The target, a BolA family transcriptional regulator from Pseudomonadota: MRSLQAKLQLILKAKFNPEYLEIIDDTYKHQGHLNTPYLEETHFTVFIVSQDFQAISRLERHQRIMTVLREFFETQLHALSIKALTPAEYQKFFEIDGAPQKHLLQS

The starting design, a 91-residue minibinder: GPTLMLLFIMEENGKFMLMLAIADEEGDFTNYRIFTFDTREEAENRMETFRVRPELLEEIIRKILGTDAKFSFEFSTNEQGDIVIIVEEIQ

Structure prediction before any mutation:
Amino acid sequence: MRSLQAKLQLILKAKFNPEYLEIIDDTYKHQGHLNTPYLEETHFTVFIVSQDFQAISRLERHQRIMTVLREFFETQLHALSIKALTPAEYQKFFEIDGAPQKHLLQS
Amino acid sequence: GPTLMLLFIMEENGKFMLMLAIADEEGDFTNYRIFTFDTREEAENRMETFRVRPELLEEIIRKILGTDAKFSFEFSTNEQGDIVIIVEEIQ
Repeated sequence: MRSLQAKLQLILKAKFNPEYLEIIDDTYKHQGHLNTPYLEETHFTVFIVSQDFQAISRLERHQRIMTVLREFFETQLHALSIKALTPAEYQKFFEIDGAPQKHLLQS
Repeated sequence: GPTLMLLFIMEENGKFMLMLAIADEEGDFTNYRIFTFDTREEAENRMETFRVRPELLEEIIRKILGTDAKFSFEFSTNEQGDIVIIVEEIQ
């Protein structure tokens, strides 16, 4: 049985052919972000780098990713954070940050 | 600076979900599933309730933001029928 993380990775790799893809289960990091009783809800972060995002807005990238992932929201996901970059944007992000953070830069 | 949010309907497998998307400073989004309905009519009725009585949506957003800060809200509807929300903290 594949984990939710593995399912997300397979479909995003197939649809966007990313140069870099990281999927982080950060449910525990977002406890308390919602001042509500959603304590047992799953939260993932998708960090995806693809040339397919060239010349399209952050909103359009978001919409395309949500279209691909909608089935998971029906059953398993409560919340999803998306950071969707081109390779050029990713290069600038890495250089500005300087020191890698394990969950964002070293995977 | 002001925060952009979108409330929209997403359909999958015969369910209709109201989704709230919240933009960060870079324009990337975090998406929350707020409500799920068995019919499109129910989801559309809830959207229309928020358009007519936006204070009900403000209450939900304040709970999500989880702070005692004062906020100003601006609501509109885009061409896709999404509710567009601009939220700004008031000093």

The site combines a strand and a helical face of the target. The binder's third strand pairs with the target strand, with binder Phe29, Asn31 and Arg33 making backbone hydrogen bonds to target Ile82, Leu80 and His78, respectively. Binder methionines 10, 17 and 19 gather around target Phe73, near target Met66. At one end, binder Asp28 forms salt bridges with target Arg58 and Lys83; at the other, polar binder residues meet target Arg70, Glu71 and Glu74.

All structures and binding effects described here are computed predictions, not measurements. Each mutant is made from, and compared with, the incumbent, meaning the best design so far.

## Mutant 1: F8Y and I64N

How do F8Y and I64N together affect recognition of the target?

Predicted recognition improves, and both mutations are carried forward. On the binder's first strand, Phe8 has no lasting target contact, whereas Tyr8 grazes target His62 and Met66. In the binder's second helix, Asn64 rests against target Leu34, as isoleucine does. Both mutations add polarity, but neither can be credited alone.

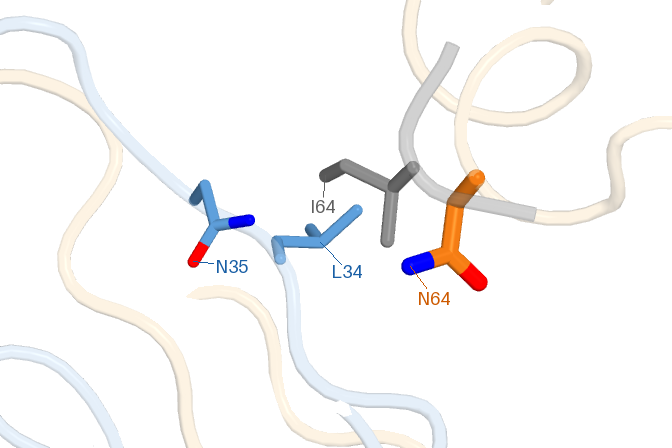
I64N near target Leu34 and Asn35, with the old side chain gray, the new one orange and target residues blue. Dashes in these pictures mark polar contacts in a single prediction; the text follows the consensus of the predictions, so the two can differ.

## Mutant 2: F50L

Does the F50L mutant bind less or more avidly than the incumbent?

Far more avidly, by prediction, and it becomes the incumbent. Position 50 lies in the binder's first helix, where neither phenylalanine nor leucine keeps contact with the target. The contacts do not explain the gain, though the smaller side chain might change how the binder's own fold settles.

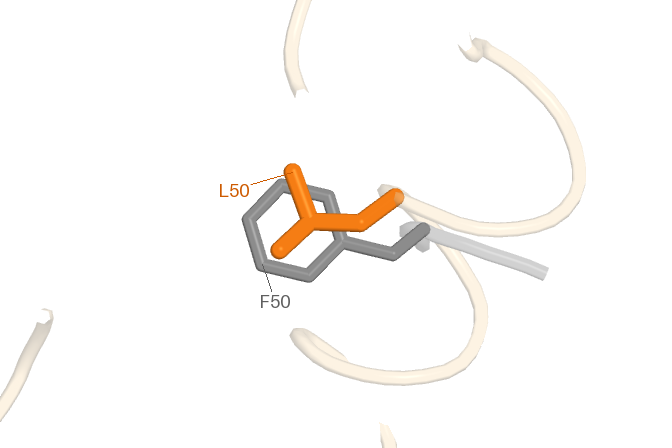
F50L, with the old binder laid onto the new pose and no target residue close enough to draw.

## Mutant 3: N31L

Is binding increased, decreased or unchanged by N31L?

Predicted binding is greatly decreased, so the binder keeps Asn31. This third-strand residue hydrogen-bonds to target His62 and lies against both it and Met66. Leucine keeps the backbone pairing with target Leu80 and touches Met66 and Phe73, but loses His62. A polar partner for that histidine seems to matter more here than added hydrophobic surface.

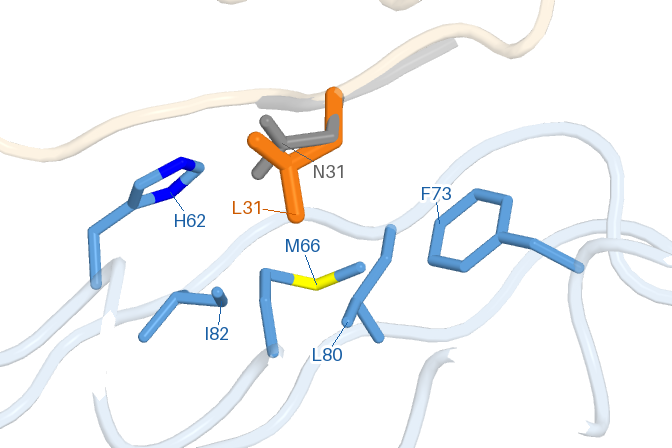
N31L among target His62, Met66, Phe73, Leu80 and Ile82.

## Mutant 4: Y32F

What does Y32F do to recognition of the target?

Modelled recognition looks essentially the same, and the mutation is not kept. Either ring on the binder's third strand lies against target Ala79, suggesting that the tyrosine hydroxyl contributes little.

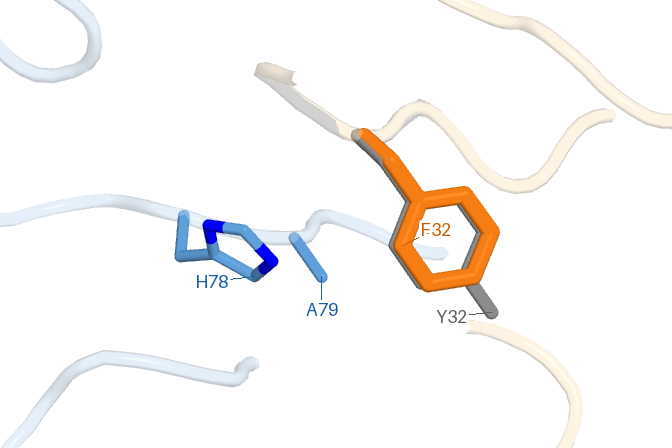
Y32F beside target His78 and Ala79.

## Mutant 5: D28E

Would the binder hold the target less or more avidly with D28E?

Less avidly, according to the prediction, so the incumbent stands. Binder Asp28, on the third strand, forms salt bridges with target Arg58 and Lys83. Glutamate has the same charge and touches both, but bridges only to Arg58. Its extra length may fit awkwardly between them, although the lost bridge need not be the cause.

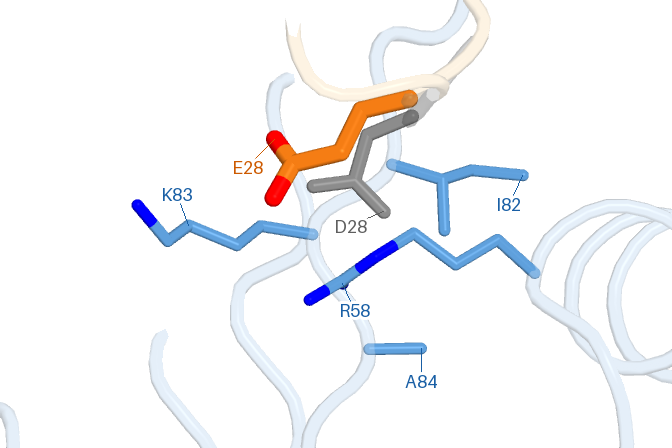
D28E with target Arg58, Ile82, Lys83 and Ala84.

## Mutant 6: R33I

Does R33I raise binding, lower it or leave it unchanged?

It lowers predicted binding sharply and is dropped. In the incumbent, binder Arg33 lies against target Phe73 and hydrogen-bonds to the backbone of target Phe73, Thr75 and Leu77. Isoleucine loses all of this. It touches target His78 and keeps the backbone pairing there, but a further hydrogen bond from the binder backbone to His78 disappears. This mutant alone cannot show which loss matters.

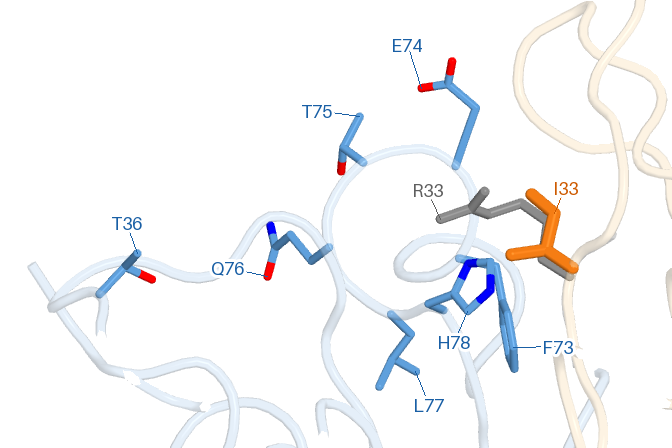
R33I with target Phe73, Thr75, Leu77, His78 and nearby residues.

## Mutant 7: N31S

How well does the binder recognise the target after N31S?

Predicted recognition improves, and N31S joins the incumbent. Like asparagine, binder Ser31 hydrogen-bonds to target His62, touches Met66 and pairs with the Leu80 backbone. Elsewhere, binder Tyr8 gains packing and a hydrogen bond with target Gln63, and the binder's Phe29 backbone bonds to target His62, while its Glu11 backbone loses a bond to target Arg70. A smaller side chain that still satisfies the histidine may let the surfaces fit together better.

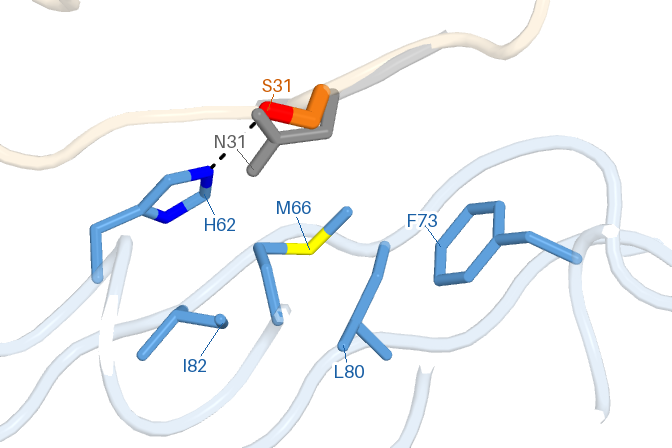
N31S among target His62, Met66, Phe73, Leu80 and Ile82.

## Mutant 8: K63R

Is the K63R mutant a less or more avid binder than the incumbent?

It is predicted to be about equally avid, and Lys63 stays. This lysine in the binder's second helix rests on target His33, which arginine only brushes while preserving the charge. The bond from the binder's Glu11 backbone to target Arg70 returns without evident benefit.

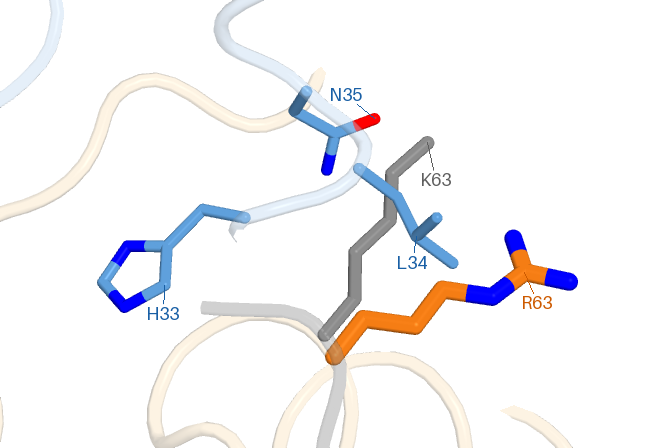
K63R near target His33, Leu34 and Asn35.

## Mutant 9: E12L

With E12L, is binding increased, decreased or unchanged?

Computed binding is essentially unchanged, so Glu12 remains on the binder's first strand. Leucine gives up a salt bridge to target Arg70 but still touches Arg70 and Glu71, and adds Glu74. Binder Lys15 and Met17 lose target Glu74, binder Tyr8 loses its bond to target Gln63, and the binder's Glu11 backbone regains target Arg70. These changes may offset one another.

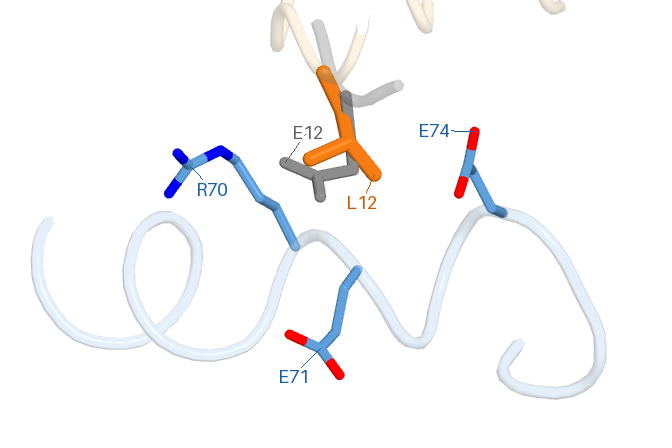
E12L beside target Arg70, Glu71 and Glu74.

## Mutant 10: M17V

What effect does M17V have on recognition?

Predicted recognition looks much the same, and the incumbent stands. Met17 reaches from the binder's second strand to target Phe73 and Glu74, which the shorter valine only skims. Close packing from this position appears dispensable.

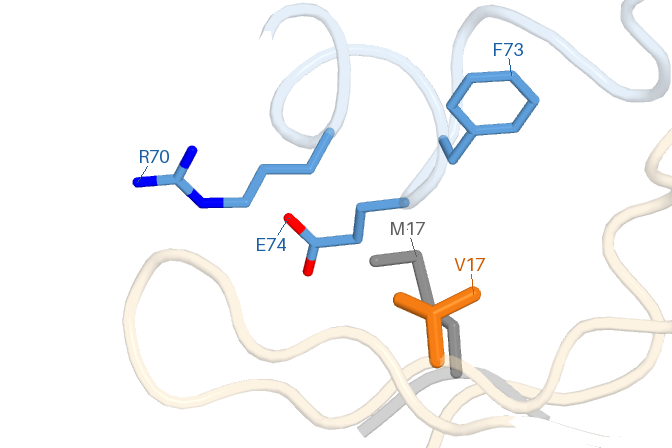
M17V with target Arg70, Phe73 and Glu74.

## Mutant 11: N64P

Does N64P make the design bind less or more avidly?

It is expected to bind about as avidly, and Asn64 is retained. In the incumbent, this binder residue no longer has a persistent target contact, and proline has none either. Binder Lys63 gains a salt bridge with target Glu41. Proline often disrupts helices, but no net cost shows here.

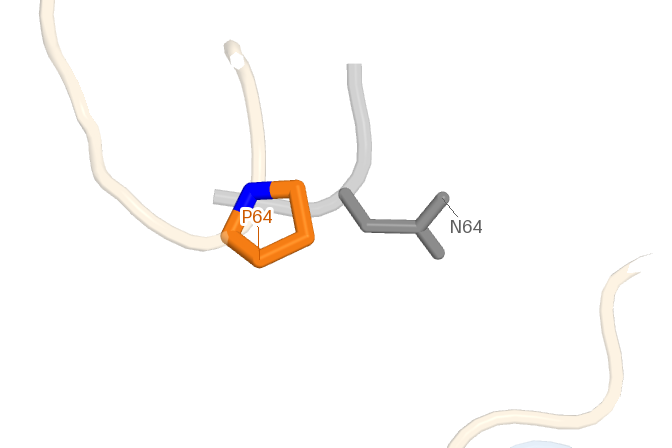
N64P, with the old binder laid onto the new pose and no target residue near enough to draw.

## Mutant 12: E11R

Does binding rise, fall or hold steady with E11R?

Predicted binding holds about steady, and the mutation is set aside. Both side chains on the binder's first strand merely graze target Arg70, which may be why reversing the charge matters little. Binder Glu12 also comes near the like-charged target Glu74, without apparent penalty.

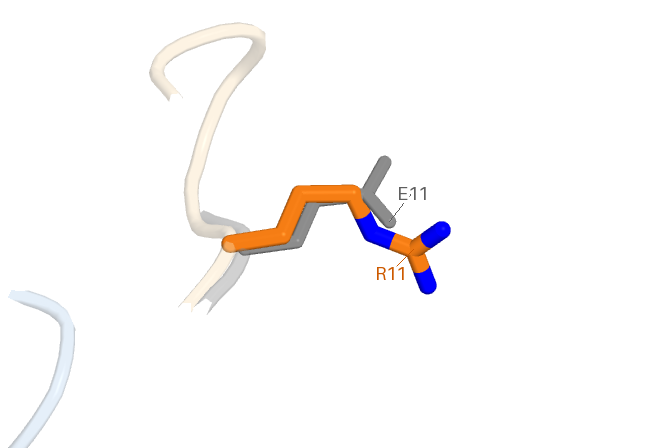
E11R, with no target residue close enough to draw.

## Mutant 13: F29I

How does recognition respond to F29I?

Modelled recognition is about the same, so the binder keeps Phe29. Isoleucine likewise lies against target Leu59 and His62, with its backbone bonded to His62 and Ile82, so an aromatic ring seems unnecessary. Binder Tyr8 loses its bond to target Gln63, while the binder's Glu11 backbone gains one to target Arg70.

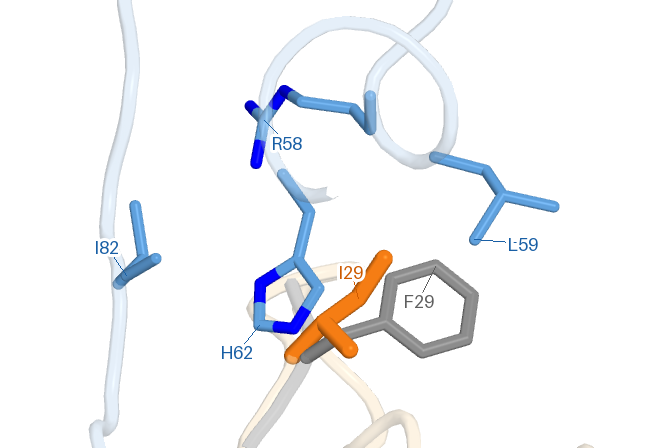
F29I among target Arg58, Leu59, His62 and Ile82.

## Mutant 14: D28K

Compared with the incumbent, does D28K bind less or more avidly?

About equally avidly, by prediction, and it is not adopted. Binder Lys28 loses the aspartate's salt bridges to target Arg58 and Lys83 and lies along Ile82 and Lys83, while the binder's Glu11 backbone bonds to target Arg70. The bridges therefore look replaceable, and glutamate's earlier setback is unlikely to reflect a missing bridge alone.

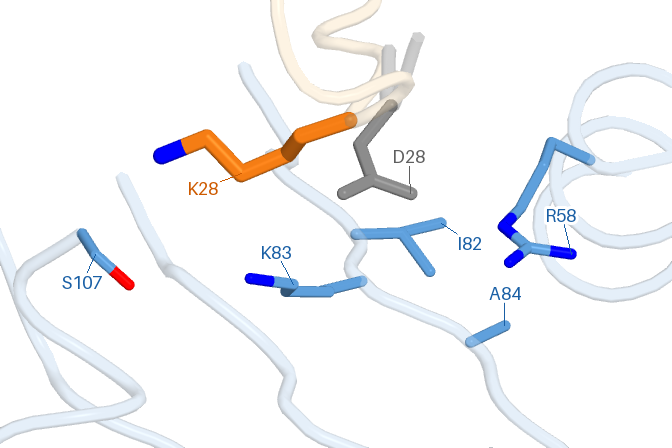
D28K with target Arg58, Ile82, Lys83, Ala84 and Ser107.

## Mutant 15: R33M

Is binding increased, decreased or unchanged after R33M?

Predicted binding is essentially unchanged, and Arg33 stays. Binder Met33 cannot make arginine's side-chain hydrogen bonds to the target backbone, but it keeps the packing on target Phe73 and the backbone's bonds to His78. Elsewhere, binder Glu12 replaces Lys15 against target Glu74, and the binder's Glu11 backbone bonds to target Arg70. Arginine's charged tip appears optional.

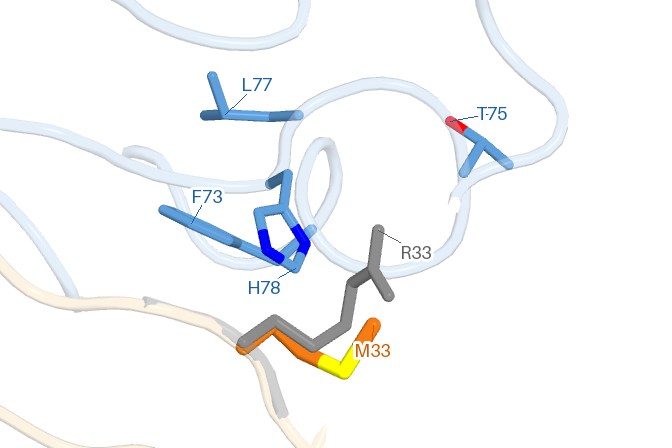
R33M beside target Phe73, Thr75, Leu77 and His78.

## Mutant 16: R33T

What happens to recognition with R33T?

Computed recognition looks essentially the same, leaving the incumbent in place. Binder Thr33 loses arginine's side-chain bonds and its contact with target Phe73, yet retains the backbone pairing and the further bond to target His78. Threonine is beta-branched like isoleucine, so branching alone cannot explain their difference. Only isoleucine loses that further bond, making it a plausible cause of the earlier drop.

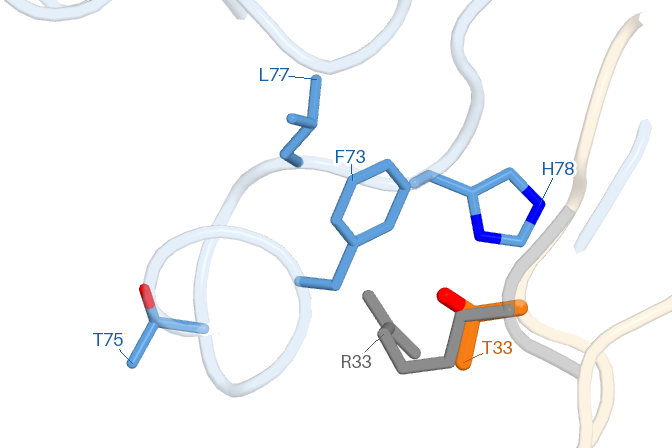
R33T beside target Phe73, Thr75, Leu77 and His78.

## Mutant 17: G27A

Will the G27A mutant bind less or more avidly?

About as avidly, the prediction says, so Gly27 remains. At this end of the binder's third strand, glycine and alanine each make only glancing contact with target Arg58, and the added methyl group finds no new partner.

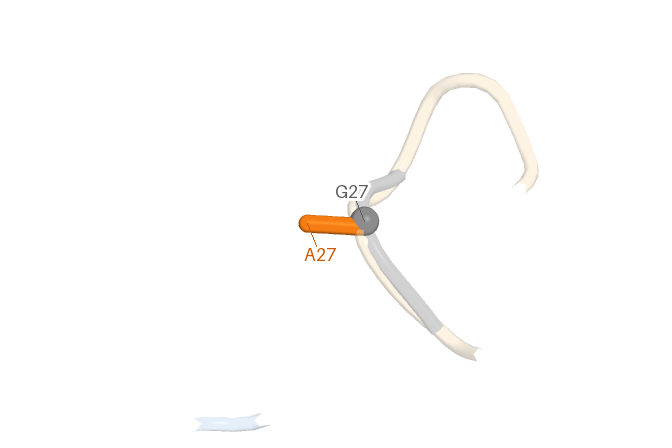
G27A, with no target residue near enough to draw.

## Mutant 18: M10L and G66M

Do M10L and G66M together increase binding, decrease it or leave it unchanged?

They leave predicted binding about unchanged, and neither is kept. On the binder's first strand, Leu10 retains target Arg70 but loses methionine's contacts with target Met66 and Phe73. The binder's new Met66, in a loop, reaches target His30 and His33, and its Glu11 backbone bonds to target Arg70. The mutations could be individually neutral or could cancel.

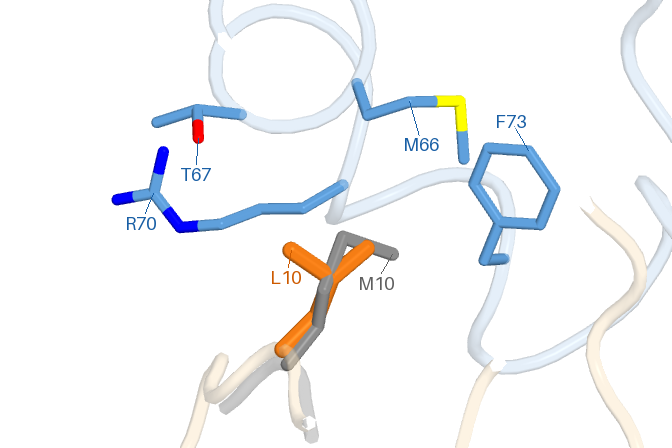
M10L with target Met66, Thr67, Arg70 and Phe73.

## Mutant 19: Y8D and N13H

How do Y8D and N13H together bear on recognition?

Predicted recognition is much the same, and neither is carried forward. The short binder Asp8 loses tyrosine's hydrogen bond to target Gln63 and scarcely reaches it. In a binder loop, His13 keeps asparagine's contact with target Glu74 and adds a hydrogen bond. Binder Lys15 leaves that glutamate, while binder Glu12 touches it and sits near the similarly acidic target Glu71. The separate effects cannot be untangled.

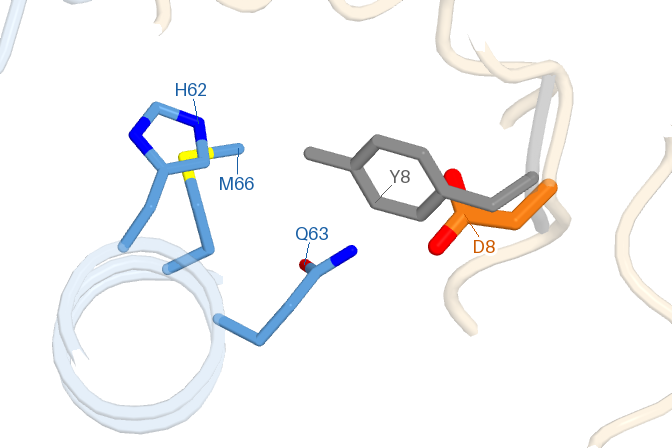
Y8D near target His62, Gln63 and Met66.

## The resulting design

The best design overall is mutant 7, which carries F8Y, N31S, F50L and I64N and is predicted to bind far better than the starting design.

Its sequence: GPTLMLLYIMEENGKFMLMLAIADEEGDFTSYRIFTFDTREEAENRMETLRVRPELLEEIIRKNLGTDAKFSFEFSTNEQGDIVIIVEEIQ

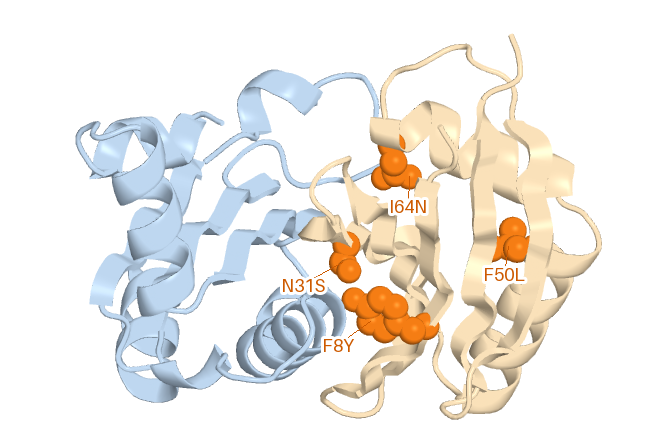
The whole final complex, with the target pale blue, the binder pale orange and side chains that differ from the start as orange spheres.

## What this target wants

The predictions favor a binder whose third strand pairs with target His78, Leu80 and Ile82. The clearest side-chain preference is at binder position 31: a small polar residue that hydrogen-bonds to target His62, with serine ahead of asparagine. Binder position 33 accepts arginine, methionine or threonine, all of which preserve the backbone's full bonding to target His78. Binder positions 29 and 32 cover target Leu59 and Ala79, respectively, with phenylalanine or isoleucine serving at the former and tyrosine or phenylalanine at the latter.

Beside the strand, binder methionines cover the hydrophobic patch around target Phe73, though valine is tolerated at position 17. Away from the interface, the predictions strongly favor leucine over phenylalanine at binder position 50, while Tyr8 and Asn64 earn credit only as a pair. Salt bridges from binder positions 12 and 28 appear replaceable.

The binder residues that the predictions advise against are leucine at 31, isoleucine at 33 and, less severely, glutamate at 28, where aspartate and lysine both fare better.